# Tuning a nanobody against a phage C-terminal domain protein

The target is the conserved phage C-terminal domain-containing protein from Adlercreutzia equolifaciens.

Target sequence: QEQETRPAEPPEPSVFDVAEPSDEDVRRVVSCINRVARKRLSADTPSVREPIAIRLAQGRTVDELCSVATCKARQWAGWEQAKARLVPKTLFGRKFDEYLADAEEGGGSDAEDERYSGAW

Starting nanobody (VHH), numbered sequentially along the chain: QVQLVESGGGSVQAGGSLRLSCAASGYTFSTNSVGWFRQAPGKEREGVAALVWSLAFTYYADSVKGRFTVSLDNAKNTVYLQMNSLKPEDTALYYCAAPGSSRPDSIFRRYFRYWGQGTQVTVSA

Predicted starting complex, target first:
């Protein structure tokens, strides 16, 4: 640790070492959610934008976030009230790690729903 | 009217611990993000840690990972920074800061509007 291993970057005033994600990446995630959940969310709405931006800045990819949204849209299909929960604040909120792990293990596959124990 | 007040600073020998507090009025940490920053003499202010409680998100600068922990006491609306294994290079004025209402969950510094007065931490060899 005493060895200086920090990247040789110019000092940045005022910021954490986390780069703010691009508007394009945020829009791609919003577009995905709108498609899979049949919504009309705007990337300019703070409650929509900020949860996405935080996860991207955390190092998550657009594909990972879209996988979560797609997985939950499928799992919650047919539950009318669940459509309101298919928003970034829920999808990428406090249960995000749980939802991502579920999506990565194929929990959103319709063909595998019977074999996924889903014990919770 | 948002007001942030830091406390808990002091002098400690290297290897010691301190816990900083940030109490807020007019601002709710459970629904809004908060950041800890520090500034050593002659240096630029740098981010140390951030908490977005609503997203279960924490961030730590590489220099403090594993030694510092940010937490929230909802009942007191107070954020803490637990600083363990302190080193002389941690000596700085520590600030609590929060974004404005247009971006209440942001961790990106350009949206931070409210800043406390700071509390001094001095770590001697």
């Amino acid at each position: 640790q005493e060895q200086e291993t920090r990247p040789a970057e110019p000092p940045e005033p005022s910021v954490f070492d986390v780069a703010e994600p691009s508007d394009e990446d945020v829009r791609r995630v919003v577009s995905c959610i709108n498609r899979v959940a049949r919504k009309r969310l705007s990337a300019d709405t703070p409650s929509v934008r900020e949860p996405i931006a935080i996860r991207l800045a955390q190092g998550r990819t657009v594909d990972e976030l879209c996988s979560v949204a797609t997985c939950k849209a499928r799992q919650w299909a047919g539950w009318e009230q669940a459509k309101a929960r298919l928003v970034p604040k829920t999808l990428f909120g406090r249960k995000f790690d749980e939802y991502l792990a579920d999506a990565e293990e194929g929990g959103g596959s319709d063909a595998e729903d019977e074999r996924y124990s889903g014990a919770w | 009217q948002v007001q942030l007040v830091e406390s808990g600073g002091g002098s400690v020998q290297a290897g010691g611990s301190l816990r900083l507090s940030c109490a807020a009025s007019g601002y709710t940490f459970s629904t809004n993000s908060v950041g800890w920053f520090r500034q050593a003499p002659g240096k630029e202010r740098e981010g140390v840690a951030a908490l977005v409680w609503s997203l279960a998100f924490t961030y730590y600068a590489d220099s403090v990972k594993g030694r510092f922990t940010v937490s929230l006491d909802n009942a007191k609306n107070t954020v803490y920074l637990q600083m363990n294994s302190l080193k002389p290079e941690d000596t700085a004025l520590y600030y609590c800061a929060a974004p404005g209402s247009s971006r209440p969950d942001s961790i990106f510094r350009r949206y931070f509007r409210y800043w406390g007065q700071g509390t001094q931490v001095t770590v001697s060899a």

All structures and binding changes described here are computed predictions, not experimental observations.

## Step 1: Tyr59Leu/Asp105Leu/Ile107Val

Is there any binding benefit from Tyr59Leu/Asp105Leu/Ile107Val?

Prediction: Yes, a benefit over the starting nanobody.

The starting design has no reliable placement on the target, but this variant does. Leu59 in CDR2 and Val107 in CDR3 rest against target Ile54, while Leu105, also in CDR3, lies against target Glu50. Aliphatic side chains suit Ile54, and removing Asp105 may avoid repulsion from Glu50, though the mutations' effects cannot be separated. This variant becomes the parent, the best design so far, on which further mutations are made.

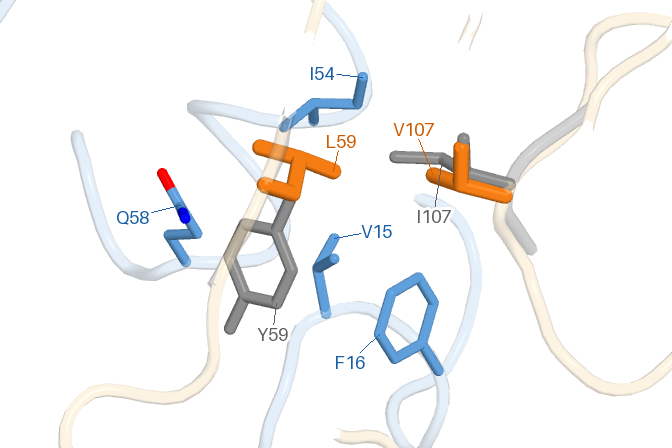
Tyr59Leu/Ile107Val near target Phe16 and Ile54, with the old binder overlaid on the new pose, old side chains gray, new ones orange and target residues blue. Here and below, any dashes link polar atoms that lie close in one sampled model; only those that persist from model to model count as bonds in the text.

## Step 2: Ser54Ala/Phe57Ser/Phe108Leu/Tyr111Leu

Does Ser54Ala/Phe57Ser/Phe108Leu/Tyr111Leu strengthen or weaken the complex?

Prediction: It weakens it greatly.

In the parent's CDR2, Ser54 makes no lasting contact, while Phe57 covers target Pro51, Ile54 and Gly93. In CDR3, Phe108 sits against target Glu20, Pro21, Ala53 and Ala57, and Tyr111 touches and hydrogen-bonds to Glu20. The variant cannot be placed with confidence. Losing so much aromatic surface is a likely cause, but no single mutation can be blamed. The parent stays.

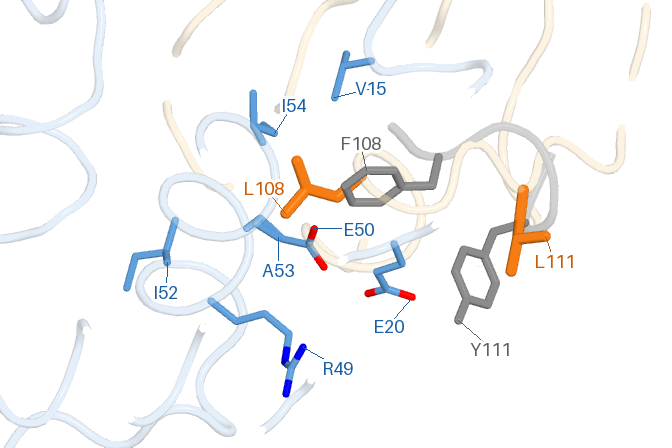
Phe108Leu/Tyr111Leu overlaid on the parent's pose, near target Glu20, Ala53 and Ile54.

## Step 3: Ser54Tyr/Thr58Gln/Val107Ser

How does Ser54Tyr/Thr58Gln/Val107Ser stack up against the parent on binding?

Prediction: Far behind it.

Of the residues replaced, only Val107 has a steady target contact, with Ile54. A small, polar serine would cover that hydrophobic side chain poorly, which may explain why no dependable pose emerges. The larger side chains at CDR2 positions 54 and 58 could also interfere. All three mutations are dropped.

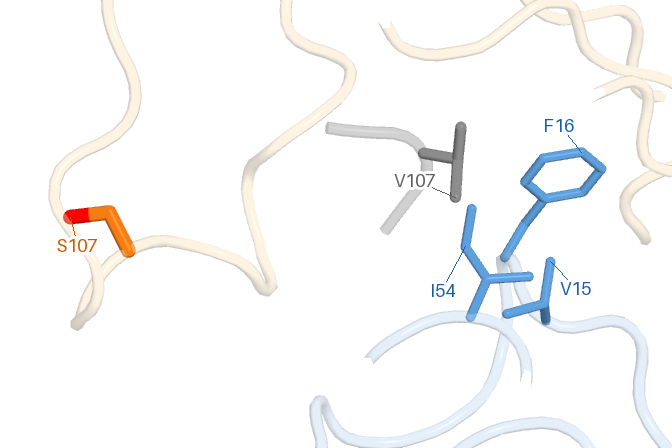
Val107Ser overlaid on the parent's pose, near target Val15, Phe16 and Ile54.

## Step 4: Ser106Pro

Does binding gain anything from Ser106Pro?

Prediction: Nothing. It is a major liability.

Ser106 in CDR3 only grazes target Glu50, so that contact hardly explains why the variant's placement becomes uncertain. Proline restricts the backbone and removes its amide hydrogen, and it may distort the loop between the binder's contact residues Leu105 and Val107. Serine is retained.

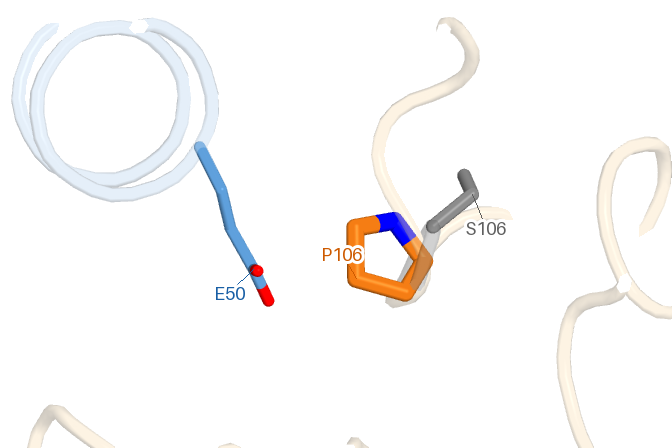
Ser106Pro beside target Glu50.

## Step 5: Phe108Gly

Is the complex stronger or weaker with Phe108Gly?

Prediction: Much weaker.

The binder's Phe108 ring spans Glu20 and Pro21 in a target loop and Ala53 and Ala57 in a target helix. Glycine leaves nothing to fill that space and may also loosen CDR3. No convincing complex remains, suggesting that the ring is an anchor, and the parent keeps it.

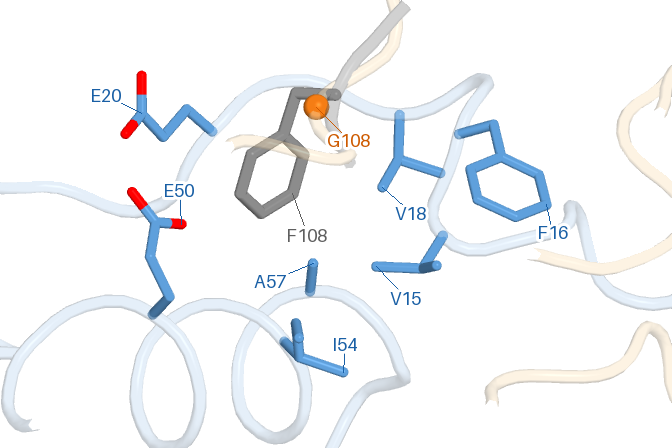
Phe108Gly overlaid on the parent's pose, near target Glu20, Ile54 and Ala57.

## Step 6: Arg110Tyr

Where does Arg110Tyr stand relative to the parent on binding?

Prediction: Behind it.

Arg110 in CDR3 forms a salt bridge with target Glu20. Tyrosine can donate a hydrogen bond but has no positive charge, and the variant lacks a well-defined pose. Charge pairing probably helps at this acidic spot, so arginine remains.

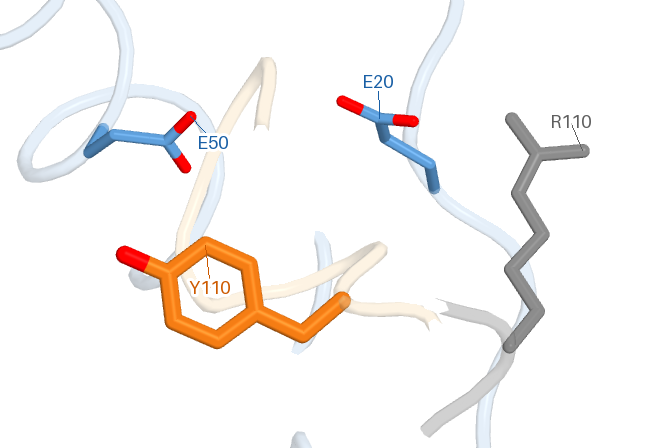
Arg110Tyr overlaid on the parent's pose, near target Glu20 and Glu50.

## Step 7: Leu105Arg

Is there a binding advantage to Leu105Arg?

Prediction: None. It is a liability.

Binder Leu105 lies against target Glu50, so an opposite charge looks attractive, yet the arginine variant has no reliable placement. Leucine may be using the nonpolar stretch of the glutamate side chain, a role less suited to a long, charged residue. A nearby acid does not guarantee a useful salt bridge. Leucine stays.

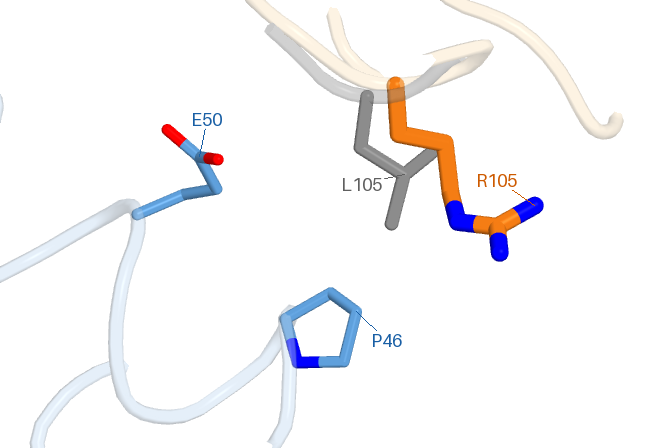
Leu105Arg overlaid on the parent's pose, near target Pro46 and Glu50.

## Step 8: Ala56Glu

Does Ala56Glu strengthen or weaken the complex with the target?

Prediction: It strengthens it greatly.

Ala56 in CDR2 just brushes target Arg94. Glu56 lightly touches target Lys89 as well as Arg94, and binder Ser54 gains a backbone hydrogen bond to Lys89. Although no salt bridge appears, the negative charge plausibly draws CDR2 toward this basic patch. Glu56 joins the parent.

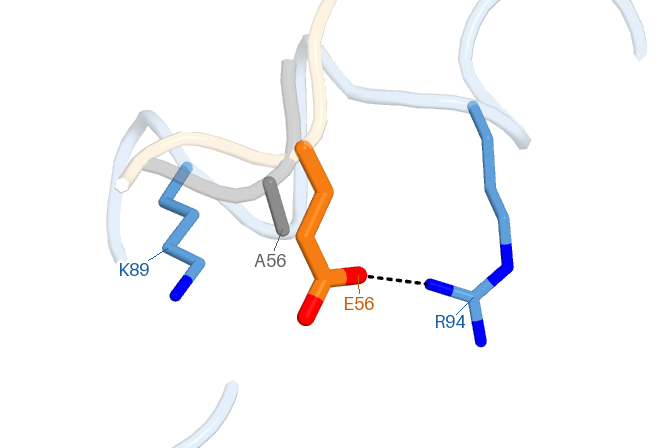
Ala56Glu with target Lys89 and Arg94.

## Step 9: Ser54Glu

How does Ser54Glu compare with the parent on binding?

Prediction: It falls far behind.

Binder Ser54 has a backbone hydrogen bond to target Lys89, and with glutamate in its place the binder's position is no longer clear. That contact does not explain the loss, since glutamate offers the same backbone. The larger, charged side chain may fit poorly among its present neighbors in CDR2. The parent is unchanged.

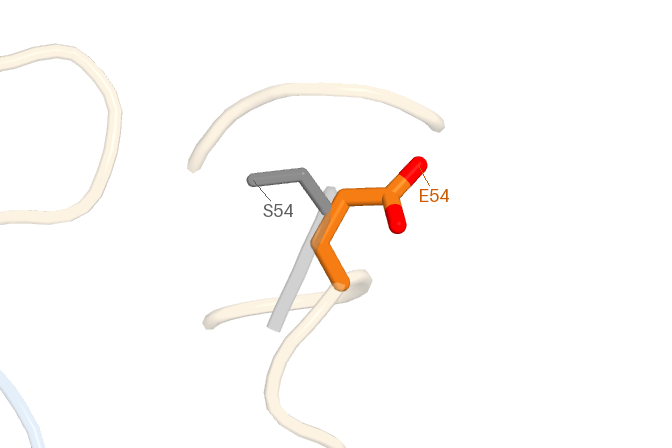
Ser54Glu, with no target residue close enough to be drawn.

## Step 10: Leu105Val

Does Leu105Val bring any binding benefit?

Prediction: No, it carries a heavy cost.

Binder Leu105 now contacts target Pro46 and Glu50. The shorter valine keeps Glu50 but loses Pro46. In CDR2, Ser54 also loses its hydrogen bond to target Lys89, and Leu55 comes away from target Ser47. Leucine's reach therefore seems to help seat both loops, and it is retained.

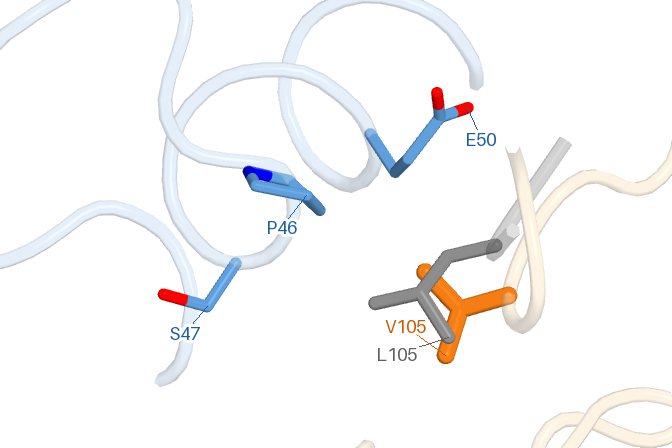
Leu105Val with target Pro46, Ser47 and Glu50.

## Step 11: Phe108Ile

Does Phe108Ile tighten or loosen the complex?

Prediction: It loosens it severely.

Isoleucine keeps binder position 108 hydrophobic, yet no trustworthy pose results. Being shorter and branched near the backbone, it probably cannot reach from target Glu20 and Pro21 across to Ala53 and Ala57 as the flat ring does. The mutation is discarded.

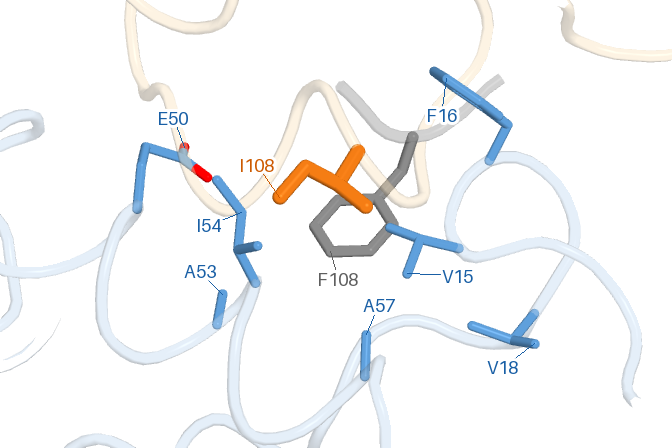
Phe108Ile overlaid on the parent's pose, near target Ala53, Ile54 and Ala57.

## Step 12: Arg103Lys

How does Arg103Lys measure up to the parent on binding?

Prediction: It trails by a wide margin.

Arg103 in CDR3 forms salt bridges with target Glu20 and Glu50, despite the like charge of target Arg49 nearby. Lysine preserves the charge but leaves the binding mode unresolved. Arginine's broad guanidinium group can probably link these acids in a way that lysine's compact amine cannot. Arginine stays.

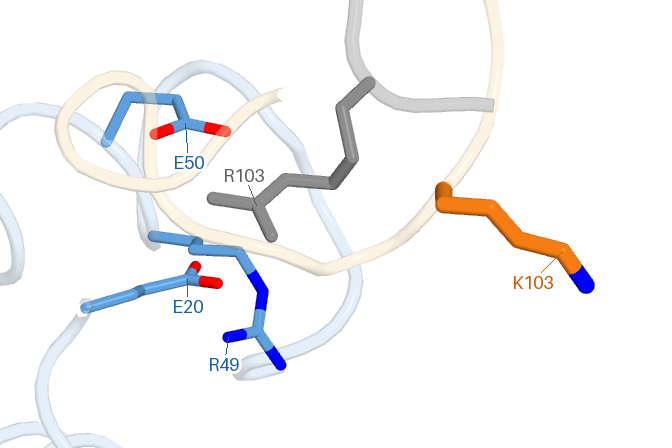
Arg103Lys overlaid on the parent's pose, near target Glu20, Arg49 and Glu50.

## Step 13: Phe57Met/Val107Leu/Phe108Ile

Is any binding gained with Phe57Met/Val107Leu/Phe108Ile?

Prediction: None. The combination is a serious liability.

The parent's Phe57 and Val107 meet target Ile54, while its Phe108 lies between the target's loop and helix. All the replacements are hydrophobic, but the variant finds no clear seat. Phe108Ile is very damaging alone and could account for this, leaving the other mutations' effects unknown. None is kept.

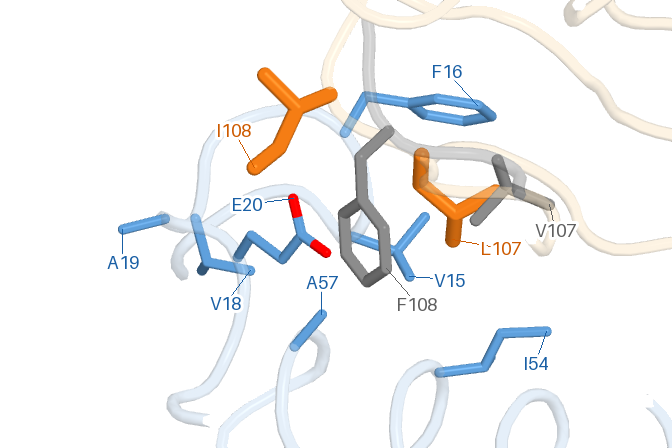
Val107Leu/Phe108Ile with target Glu20, Ile54 and Ala57.

## Step 14: Phe108Tyr

Does Phe108Tyr make the complex stronger or weaker?

Prediction: Far weaker.

Tyrosine adds only a hydroxyl to the binder's ring, yet the pose becomes uncertain. The space lined by target Glu20, Pro21, Ala53 and Ala57 may lack room or a well-placed hydrogen-bond partner for it. Together with the glycine and isoleucine results, this suggests a close fit to phenylalanine, which remains.

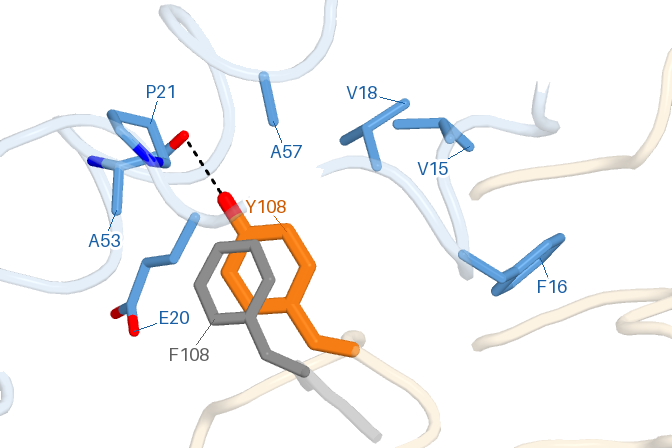
Phe108Tyr with target Glu20, Pro21, Ala53 and Ala57.

## Step 15: Tyr111His

How does Tyr111His stack up against the parent on binding?

Prediction: Ahead of it.

Tyr111 in CDR3 both leans on target Glu20 and hydrogen-bonds to it. Histidine gives up the packing but keeps the hydrogen bond, and binder Pro104 gains contact with target Pro46. The smaller polar ring may let the loop settle more favorably. His111 is carried forward.

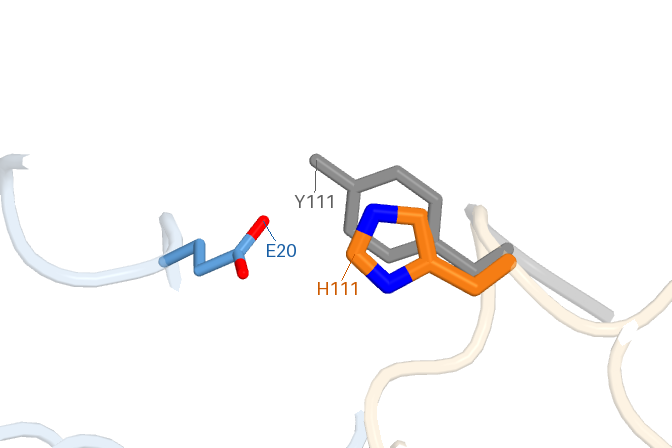
Tyr111His beside target Glu20.

## Step 16: Ser54Glu/Phe57Leu/Ser101Pro/Arg113Ala

Is there any binding benefit from Ser54Glu/Phe57Leu/Ser101Pro/Arg113Ala?

Prediction: Yes, binding is expected to improve.

In CDR2, Glu54 keeps the backbone hydrogen bond to target Lys89. Leu57 contacts target Gly93 in place of Phe57's contact with target Ile54, and binder Leu59 shifts from target Val15 to Ile54. CDR3 positions 101 and 113 have no steady target contact before or after, so any effect there is probably indirect, perhaps through loop shape.

Ser54Glu is very harmful alone in step 9, so its effect seems to depend on the surrounding sequence. No single mutation can take the credit, and all four are kept.

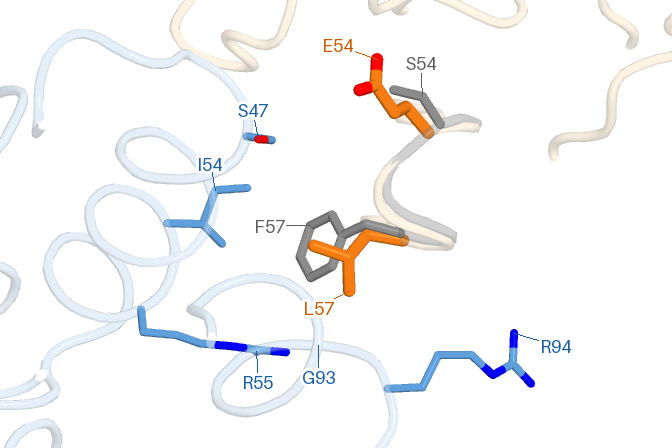
Ser54Glu/Phe57Leu with target Ser47, Ile54, Gly93 and Arg94.

## The resulting design

The best design overall comes from step 16 and is predicted to bind far better than the start, with a confidently modelled interface. It carries Ser54Glu/Ala56Glu/Phe57Leu/Tyr59Leu in CDR2 and Ser101Pro/Asp105Leu/Ile107Val/Tyr111His/Arg113Ala in CDR3.

Final sequence: QVQLVESGGGSVQAGGSLRLSCAASGYTFSTNSVGWFRQAPGKEREGVAALVWELELTLYADSVKGRFTVSLDNAKNTVYLQMNSLKPEDTALYYCAAPGPSRPLSVFRRHFAYWGQGTQVTVSA

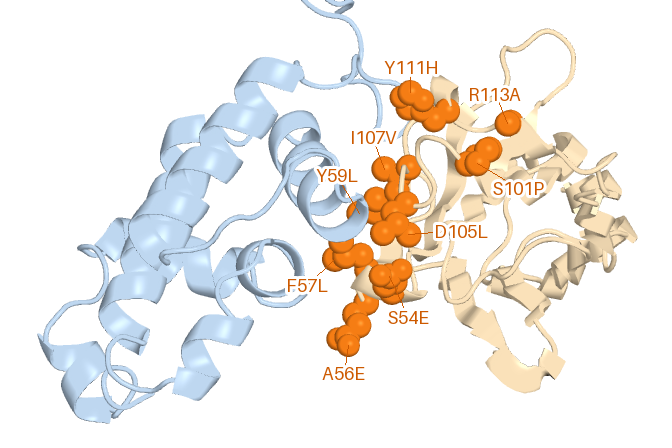
The whole final complex, with the target pale blue, the binder pale orange and side chains that differ from the start as orange spheres.

## What this target wants from a binder

In CDR3, the predictions favor phenylalanine at 108, against target Glu20, Pro21, Ala53 and Ala57, and leucine at 105, against target Pro46, Ser47 and Glu50. They favor arginine at 103 to bridge target Glu20 and Glu50, and histidine at 111 to hydrogen-bond to Glu20. Arginine is preferred to tyrosine at 110, although its salt bridge is not among the final contacts. Binder Arg109, never varied, pairs with target Asp17 and makes a backbone-to-backbone hydrogen bond with target Phe16.

The modelled interface also uses aliphatic side chains: binder Leu59 and Val107 on target Ile54, binder Ala50 and Leu59 on target Phe16, binder Leu57 on target Gly93, and binder Leu55 on target Ser47, Pro51 and Lys89. Glutamate at binder position 56 is strongly favored over alanine, probably because target Lys89 and Arg94 are near.

The predictions argue against replacing the binder's Phe108, shortening Leu105 or changing it to arginine, putting proline at 106, and adding Glu54 in isolation. Even swaps that look conservative, such as Arg103Lys, Leu105Val and Phe108Tyr, bring large predicted losses, so shape appears to matter here as well as charge and hydrophobicity.